Engineer: Here are the two chains.
Target, a phosphopantetheine-binding protein from Kribbella flavida: MEHLQQTWPDAFEETVRSLLPAYPAQQPLPPDASFRSVGLDSLGIMTLVMRLQQRFAVRFPPAVVAIANFETPAAAWRTVSAALDDNS
Starting binder, a nanobody: DVQLQESGGGSVQAGGSLTLSCTASGLVSNIILMGWYRQAPGKERELIATINIKGTTSYKDSVQGRFIITRDNTGDNTKSTVTLQMNRLKPEDTAVYYCNTLDKRTLRETWGQGTRVTVSS

A model of the two together, with the target as the first chain:
């Protein structure tokens, strides 16, 4: 590998892990695994949405706030990233 | 990659105002998020305010309505300056304030060295 590029920023990772205190700190967050499989339920996902909006200064429209858009770490990061691009 | 220059701290009486400034040297289009954190002695660092490249802001509840974050980019796209206007300061706002940036290309955050703010009662 020519460089070590992260899939998402540390800011995103820290936000997700703040809601997963029992998930091992040394185990990578699997990008395509359901948040439920790593210990985050539906209420936790709604808390994640709120914290991502605060951390990244984005506001998700109601149509974007759907469990499918935040089902996995990769989906959630894509949703945040799109909001940063679409707010112009 | 990104270089940060912070300024504007100091001492002020409660009820007073201070303005913090942070200039990031780097390609403006890559600096997608800038913000301010603070850390009081013996406490964890906390996020105070953020502003993204499109001007959307977010504030911690305890500073909402008192602090104003703004961002200005140079016309030659080589610098971004974020400013934190702090009004109606309280002794509880005493802390070291850190500027933070997020680079879109590298996904790396850059941190300032810290700027001390002291609010006396």
């Amino acid at each position: 590998m020519e460089h070590l590029q992260q899939t998402w920023p540390d800011a995103f990772e820290e936000t997700v892990r703040s809601l997963l205190p029992a998930y091992p700190a040394q185990q990578p967050l699997p990008p395509d695994a359901s948040f439920r499989s790593v210990g985050l339920d539906s209420l936790g996902i709604m808390t994640l949405v709120m914290r991502l909006q605060q951390r990244f200064a984005v506001r998700f429209p109601p149509a974007v706030v759907a469990i499918a858009n935040f089902e996995t770490p990769a989906a959630a990061w894509r949703t945040v990233s799109a909001a940063l691009d679409d707010n112009s | 990659d990104v270089q940060l220059q912070e300024s504007g701290g100091g001492s002020v009486q409660a009820g007073g105002s201070l303005t913090l400034s942070c200039t990031a040297s780097g390609l403006v289009s890559n600096i997608i998020l800038m913000g301010w954190y603070r850390q009081a002695p013996g406490k964890e660092r906390e996020l105070i305010a953020t502003i993204n490249i499109k001007g959307t802001t977010s504030y911690k509840d305890s500073v909402q309505g008192r602090f104003i974050i703004t961002r200005d980019n140079t016309g030659d796209n080589t610098k971004s300056t974020v400013t934190l206007q702090m009004n109606r300061l309280k002794p509880e706002d005493t802390a070291v304030y850190y500027c933070n940036t997020l680079d879109k290309r590298t996904l790396r955050e850059t941190w300032g060295q810290g700027t001390r703010v002291t609010v006396s009662s």
Which surface does the binder use?

Analyst: Numbering runs sequentially along each chain. The target surface combines loop residues Gln6 to Pro9, the nearby helix residues Asp10, Ala11 and Glu14, the stretch Gln53 to Val58, and Trp77 with Ala83 to Asp85. On the binder, CDR1 residue Leu33 lies against target Arg55 and Phe56. CDR2 residues Thr50, Asn52, Lys54 and Ser58 hydrogen-bond to the target's backbone. In CDR3, Leu102 and Leu107 cover Trp8, Pro9 and Phe56, while Glu109 forms a salt bridge with Arg55. All of this, outcomes included, comes from a model that predicts structures; no experiment has tested it.

Engineer: Start with p.Leu33Tyr+p.Glu109Asn, one substitution in CDR1 and one in CDR3. What happens?

Analyst: The mutant is predicted to diminish binding severely, so the starting design remains the best design so far. Leu33 had rested on target Arg55 and Phe56, and Glu109 had paired with Arg55. The model finds no interface it trusts for the mutant. Asparagine carries no charge to pair with Arg55, which may contribute, but the two substitutions can't be separated.

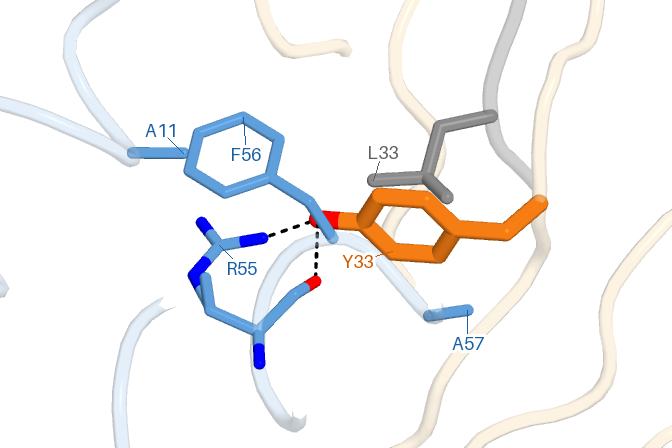
Close-up of p.Leu33Tyr near target Ala11, Arg55, Phe56 and Ala57, with the old side chain gray, the new one orange and the target's residues blue. Here and below, any dashes link polar atoms that lie close in one sampled model; some don't hold up in repeat predictions, and the text doesn't count them.

Engineer: And p.Asn52Trp+p.Glu109Tyr, in CDR2 and CDR3?

Analyst: Predicted to be highly damaging, and not carried forward. Asn52 had hydrogen-bonded to the backbone of target Ala57 and touched its side chain; Glu109 had its salt bridge to Arg55. Neither replacement has a reliable placement. Tryptophan is far larger than asparagine and may not fit, while tyrosine lacks glutamate's charge. Either could matter.

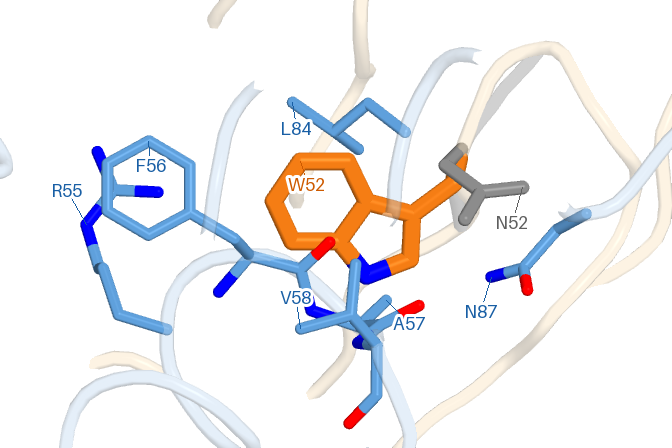
Close-up of p.Asn52Trp, laid onto the earlier design's pose, near target Arg55, Phe56, Ala57, Val58, Leu84 and Asn87.

Engineer: Next, p.Lys54Val+p.Arg105Ile, in CDR2 and CDR3.

Analyst: This mutant is less likely to bind, by the model, and the starting design stays in place. Lys54 had hydrogen-bonded to the backbone of target Asp85 and to Ser88, and lain against Asp86. Val54 only touches Asn87 and Ser88. A nonpolar side chain can't replace those hydrogen bonds, a plausible reason for the drop. Residue 105 has no steady target contact before or after.

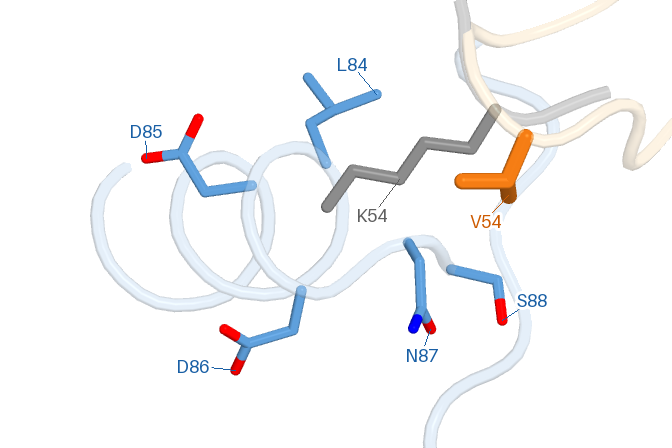
Close-up of p.Lys54Val near target Leu84, Asp85, Asp86, Asn87 and Ser88.

Engineer: What about p.Lys54Tyr alone?

Analyst: It is expected to reduce affinity, so we keep the best design so far. Tyr54 settles against target Asn87, and the lysine's contacts with Asp85, Asp86 and Ser88 disappear. Tyrosine is polar but has no positive charge to offer this acidic patch, which probably counts against it.

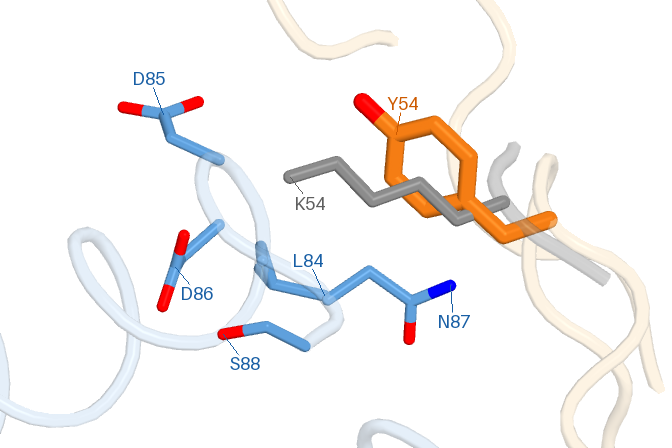
Close-up of p.Lys54Tyr near target Leu84, Asp85, Asp86, Asn87 and Ser88.

Engineer: Back to CDR1, with p.Leu33Asp as the only substitution.

Analyst: Predicted to be strongly damaging; the best design so far is unchanged. Leucine had sat on target Arg55 and Phe56, but with aspartate the model loses confidence in the whole interface. An acid might be drawn to Arg55, yet a charge set against the aromatic Phe56 is probably costly.

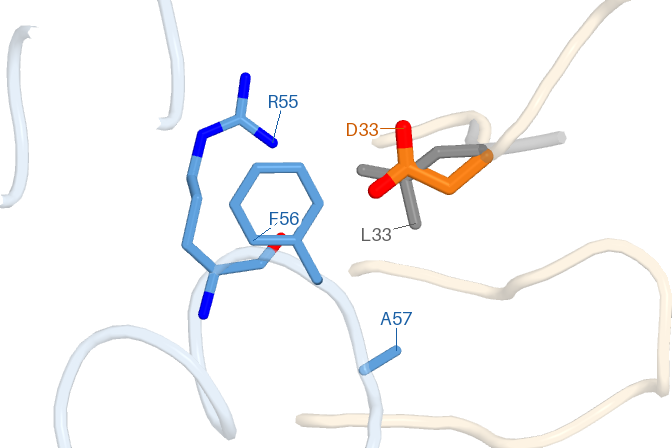
Close-up of p.Leu33Asp, laid onto the earlier design's pose, near target Arg55, Phe56 and Ala57.

Engineer: Now a conservative one in CDR3, p.Leu102Ile.

Analyst: It is predicted to be tolerated, with binding about the same, so the starting design is still the one to build on. Ile102 keeps the contact with target Pro9 but gives up Phe56. Thr50 and Lys54 also lose their hydrogen bonds to the backbones of Gln54 and Asp85. The similar size and greasiness of the two side chains may explain why so little changes overall.

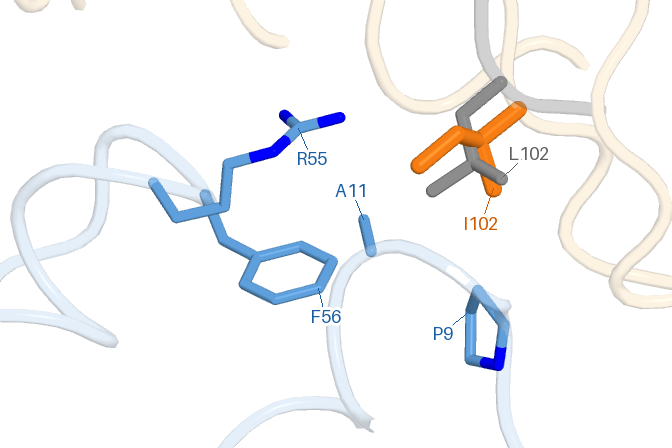
Close-up of p.Leu102Ile near target Pro9, Ala11, Arg55 and Phe56.

Engineer: Then p.Thr50Ile+p.Leu107Phe, in CDR2 and CDR3.

Analyst: This mutant is predicted to boost binding and becomes the best design so far. Thr50 had hydrogen-bonded to the backbone of target Gln54; Ile50 instead lies against Arg55, Phe56 and Ala57. Phe107 keeps leucine's contacts with Trp8 and Pro9 and adds Gln6, Thr7 and Trp77. Leu33 loses Arg55 and Leu102 loses Phe56. Greater nonpolar contact is a likely reason, though the gain belongs to the pair.

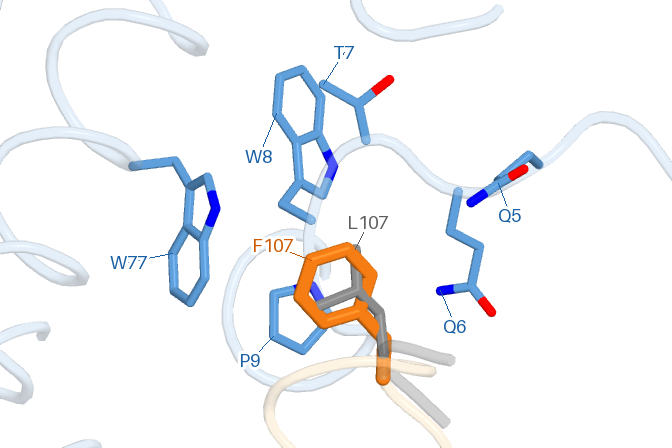
Close-up of p.Leu107Phe near target Gln5, Gln6, Thr7, Trp8, Pro9 and Trp77.

Engineer: On that background, p.Lys104Tyr+p.Glu109Asn, both in CDR3?

Analyst: Binding is predicted to fall sharply, and the substitutions are dropped. Lys104 had formed a salt bridge with target Asp85, while Glu109 sat near Asp10, a like charge. The mutant's interface can't be placed with confidence. Tyrosine can't supply lysine's positive charge, so losing that salt bridge may hurt, but asparagine's share is unknown.

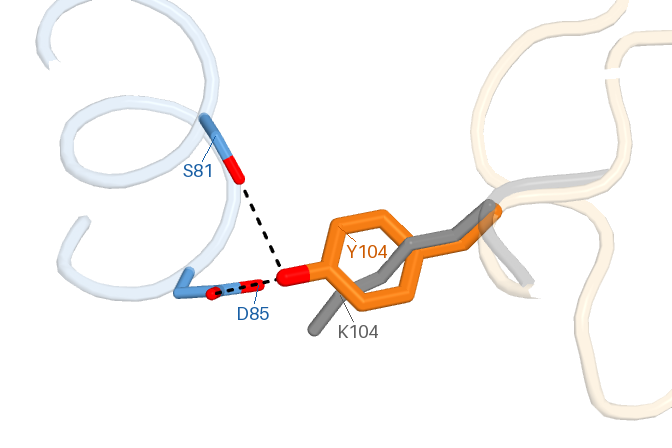
Close-up of p.Lys104Tyr near target Ser81 and Asp85.

Engineer: How about p.Ser58Phe+p.Leu102Lys, in CDR2 and CDR3?

Analyst: Much less likely to bind, by the model, so the best design so far holds. Ser58 had hydrogen-bonded to the backbone of target Gln54 and touched Ala57, and Leu102 had covered Pro9. No dependable pose survives. Phenylalanine can't make serine's side-chain hydrogen bond, and lysine brings a charge to a nonpolar contact; both are possible causes.

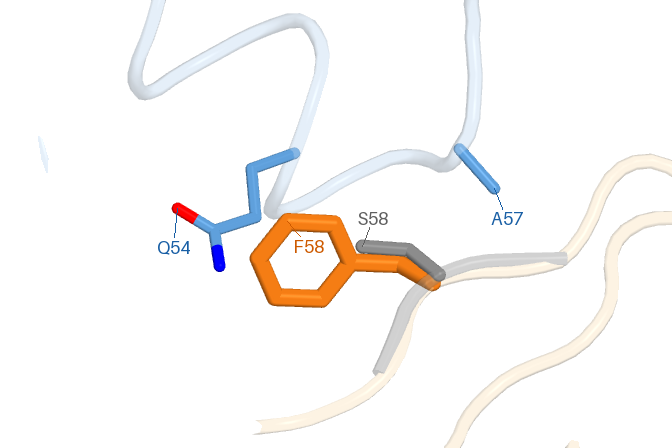
Close-up of p.Ser58Phe, laid onto the earlier design's pose, near target Gln54 and Ala57.

Engineer: Try p.Leu33Arg+p.Thr56Val, in CDR1 and CDR2.

Analyst: The model expects a large loss of affinity, and nothing is carried forward. Leu33 had been touching target Phe56, and Thr56 had touched Ala57. The mutant gives no trustworthy interface. Arginine at 33 would bring a positive charge close to the target's own Arg55, so repulsion is a reasonable suspicion, though the substitutions came together.

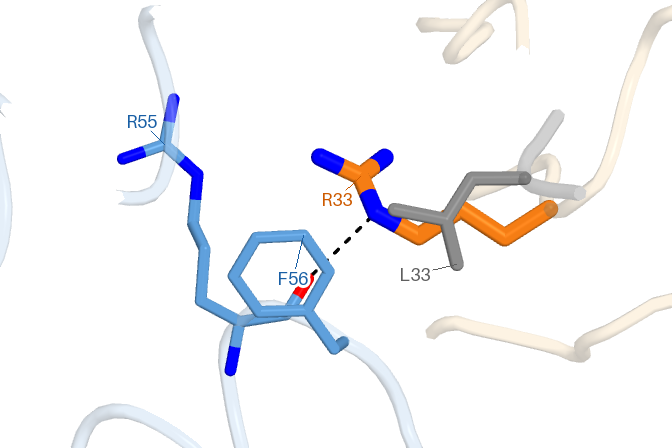
Close-up of p.Leu33Arg near target Arg55 and Phe56.

Engineer: And p.Leu33Ile+p.Phe107Met, in CDR1 and CDR3?

Analyst: Predicted to be severely damaging, which leaves the best design so far as it was. Oddly, Ile33 still touches target Phe56, and Met107 loses only Thr7 among the contacts of Phe107. Tyr37, Leu102 and Glu109 even gain contacts, with Arg55, Phe56 and the backbone of Ala11 respectively. The contacts don't explain this result.

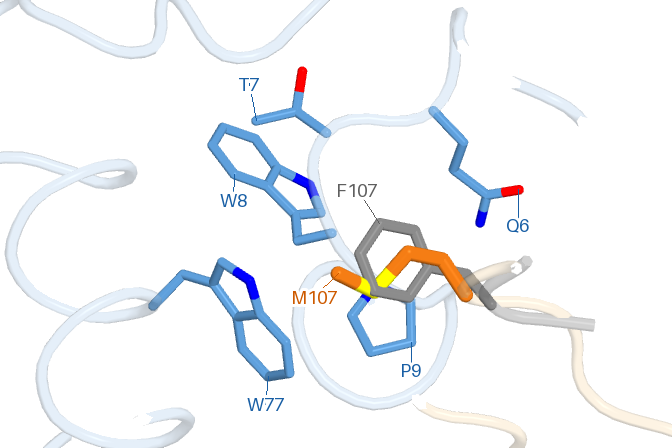
Close-up of p.Phe107Met near target Gln6, Thr7, Trp8, Pro9 and Trp77.

Engineer: Position 33 again, with p.Leu33Thr alone.

Analyst: This one is predicted to be advantageous and is the new best design so far. Thr33 still touches target Phe56 and adds a hydrogen bond to Arg55. Leu102 regains Phe56, while Ile50 lets go of it. A small side chain with a hydroxyl probably suits a spot where an arginine adjoins an aromatic ring.

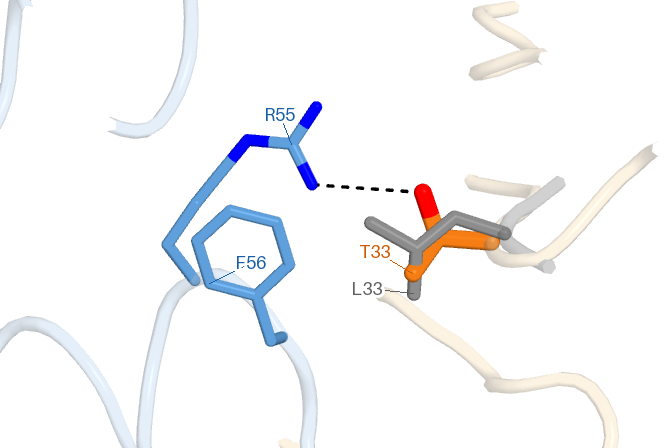
Close-up of p.Leu33Thr near target Arg55 and Phe56.

Engineer: From there, p.Ile50Thr+p.Lys54Tyr, both in CDR2.

Analyst: The mutant is expected to reduce affinity, and Ile50 and Lys54 are retained. Thr50 recovers the hydrogen bond to the backbone of target Gln54 and touches Ala57, but Ile50's contact with Arg55 goes. Tyr54 swaps a hydrogen bond to Asp85's backbone for contact with Asn87. Asn52 and Ser58 also lose contacts. Losing lysine's charge near acidic residues may again play a part, but the shares are unclear.

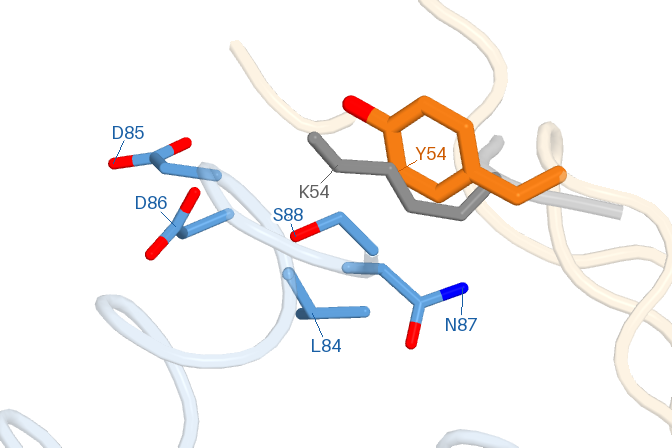
Close-up of p.Lys54Tyr near target Leu84, Asp85, Asp86, Asn87 and Ser88.

Engineer: Now p.Asn52Ser+p.Phe107Leu, in CDR2 and CDR3.

Analyst: It is predicted to diminish binding, so the best design so far stands. Asn52 had hydrogen-bonded to the backbones of target Phe56 and Ala57 and touched Leu84; Ser52 makes only faint contact with the first two. Leu107 keeps Trp8, Pro9 and Trp77 but loses Gln6 and Thr7. Serine's shorter side chain may reach less well, though this pair doesn't isolate it.

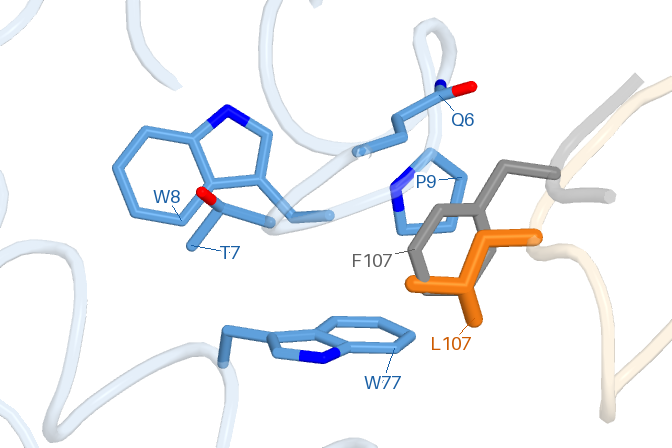
Close-up of p.Phe107Leu near target Gln6, Thr7, Trp8, Pro9 and Trp77.

Engineer: What if p.Phe107Leu is paired with p.Leu102Val instead, both in CDR3?

Analyst: That combination is predicted to enhance affinity and takes over as the best design so far. Val102 keeps target Pro9 and exchanges Phe56 for Ala11. Leu107 gives up Trp77, keeps Gln6, Thr7, Trp8 and Pro9, and gains a backbone-to-backbone hydrogen bond with Asp10. Glu109 now touches Ala11 too. The smaller side chains may allow a closer fit, but the credit is shared.

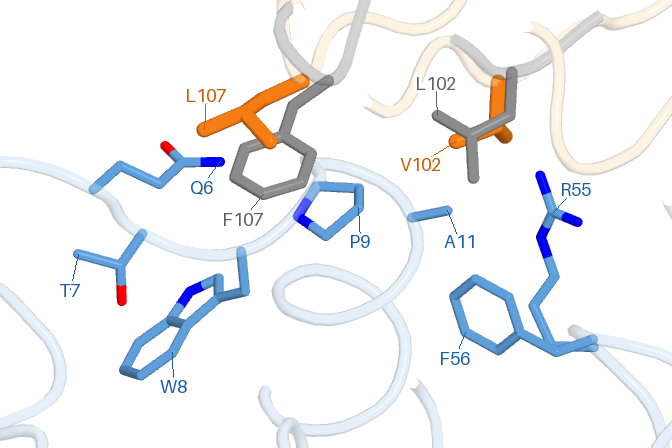
Close-up of p.Phe107Leu+p.Leu102Val near target Gln6, Thr7, Trp8, Pro9, Ala11, Arg55 and Phe56.

Engineer: And p.Asn52Gly, on its own in CDR2?

Analyst: Predicted to be profoundly damaging, and rejected. Asn52 had held the backbones of target Phe56 and Ala57 by hydrogen bonds and touched Leu84. Glycine has no side chain to do any of that, the likeliest reason the model no longer finds a convincing interface.

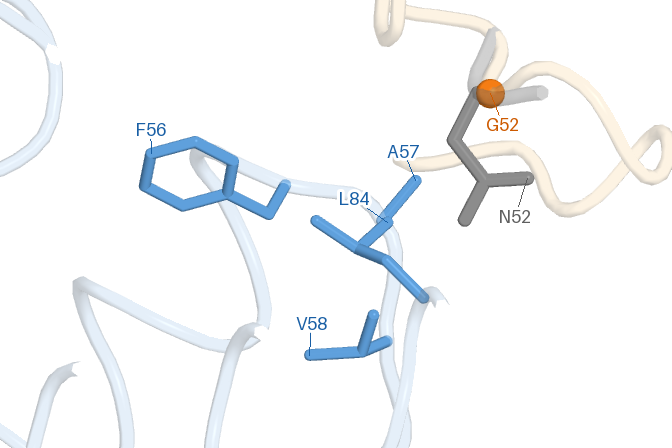
Close-up of p.Asn52Gly, laid onto the earlier design's pose, near target Phe56, Ala57, Val58 and Leu84.

Engineer: Which design is best overall?

Analyst: The p.Phe107Leu+p.Leu102Val mutant. Relative to the start it carries p.Leu33Thr, p.Thr50Ile and p.Leu102Val, with position 107 back to its original leucine. It is predicted to bind far better than the starting design, through an interface the model places confidently.
Final design: DVQLQESGGGSVQAGGSLTLSCTASGLVSNIITMGWYRQAPGKERELIAIINIKGTTSYKDSVQGRFIITRDNTGDNTKSTVTLQMNRLKPEDTAVYYCNTVDKRTLRETWGQGTRVTVSS

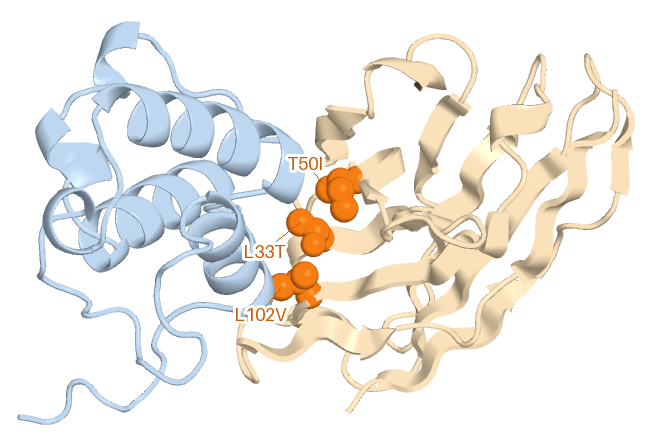
The whole final complex, with the target pale blue, the binder pale orange and the side chains that differ from the start shown as orange spheres.

Engineer: So what does this target want from a binder?

Analyst: The predictions favor a small hydroxyl side chain at 33, where threonine serves both target Arg55 and Phe56; aspartate alone fails there, and tyrosine, arginine and isoleucine fail in pairs. At 52 they favor asparagine, whose side chain holds the backbones of Phe56 and Ala57: glycine alone is enough to ruin the prediction. Lysine suits 54, beside the acidic stretch at Asp85 and Asp86, and tyrosine is a poor substitute.

Other lessons are less certain. Isoleucine at 50 looks useful against Arg55 and Ala57, but was never tested alone. Position 102 favors a modest aliphatic side chain near Pro9: isoleucine is neutral and valine belongs to a winning pair, whereas lysine appears in a failing one. At 107, leucine and phenylalanine both cover Trp8 and Pro9 in improved designs, so the best choice seems to depend on its neighbors. Keeping Ser58, Lys104 and Glu109 is the cautious course, since every change there came within a failing pair. Above all, avoid putting charge against Phe56 or giving up the side-chain hydrogen bonds to the target's backbone around Phe56 and Ala57.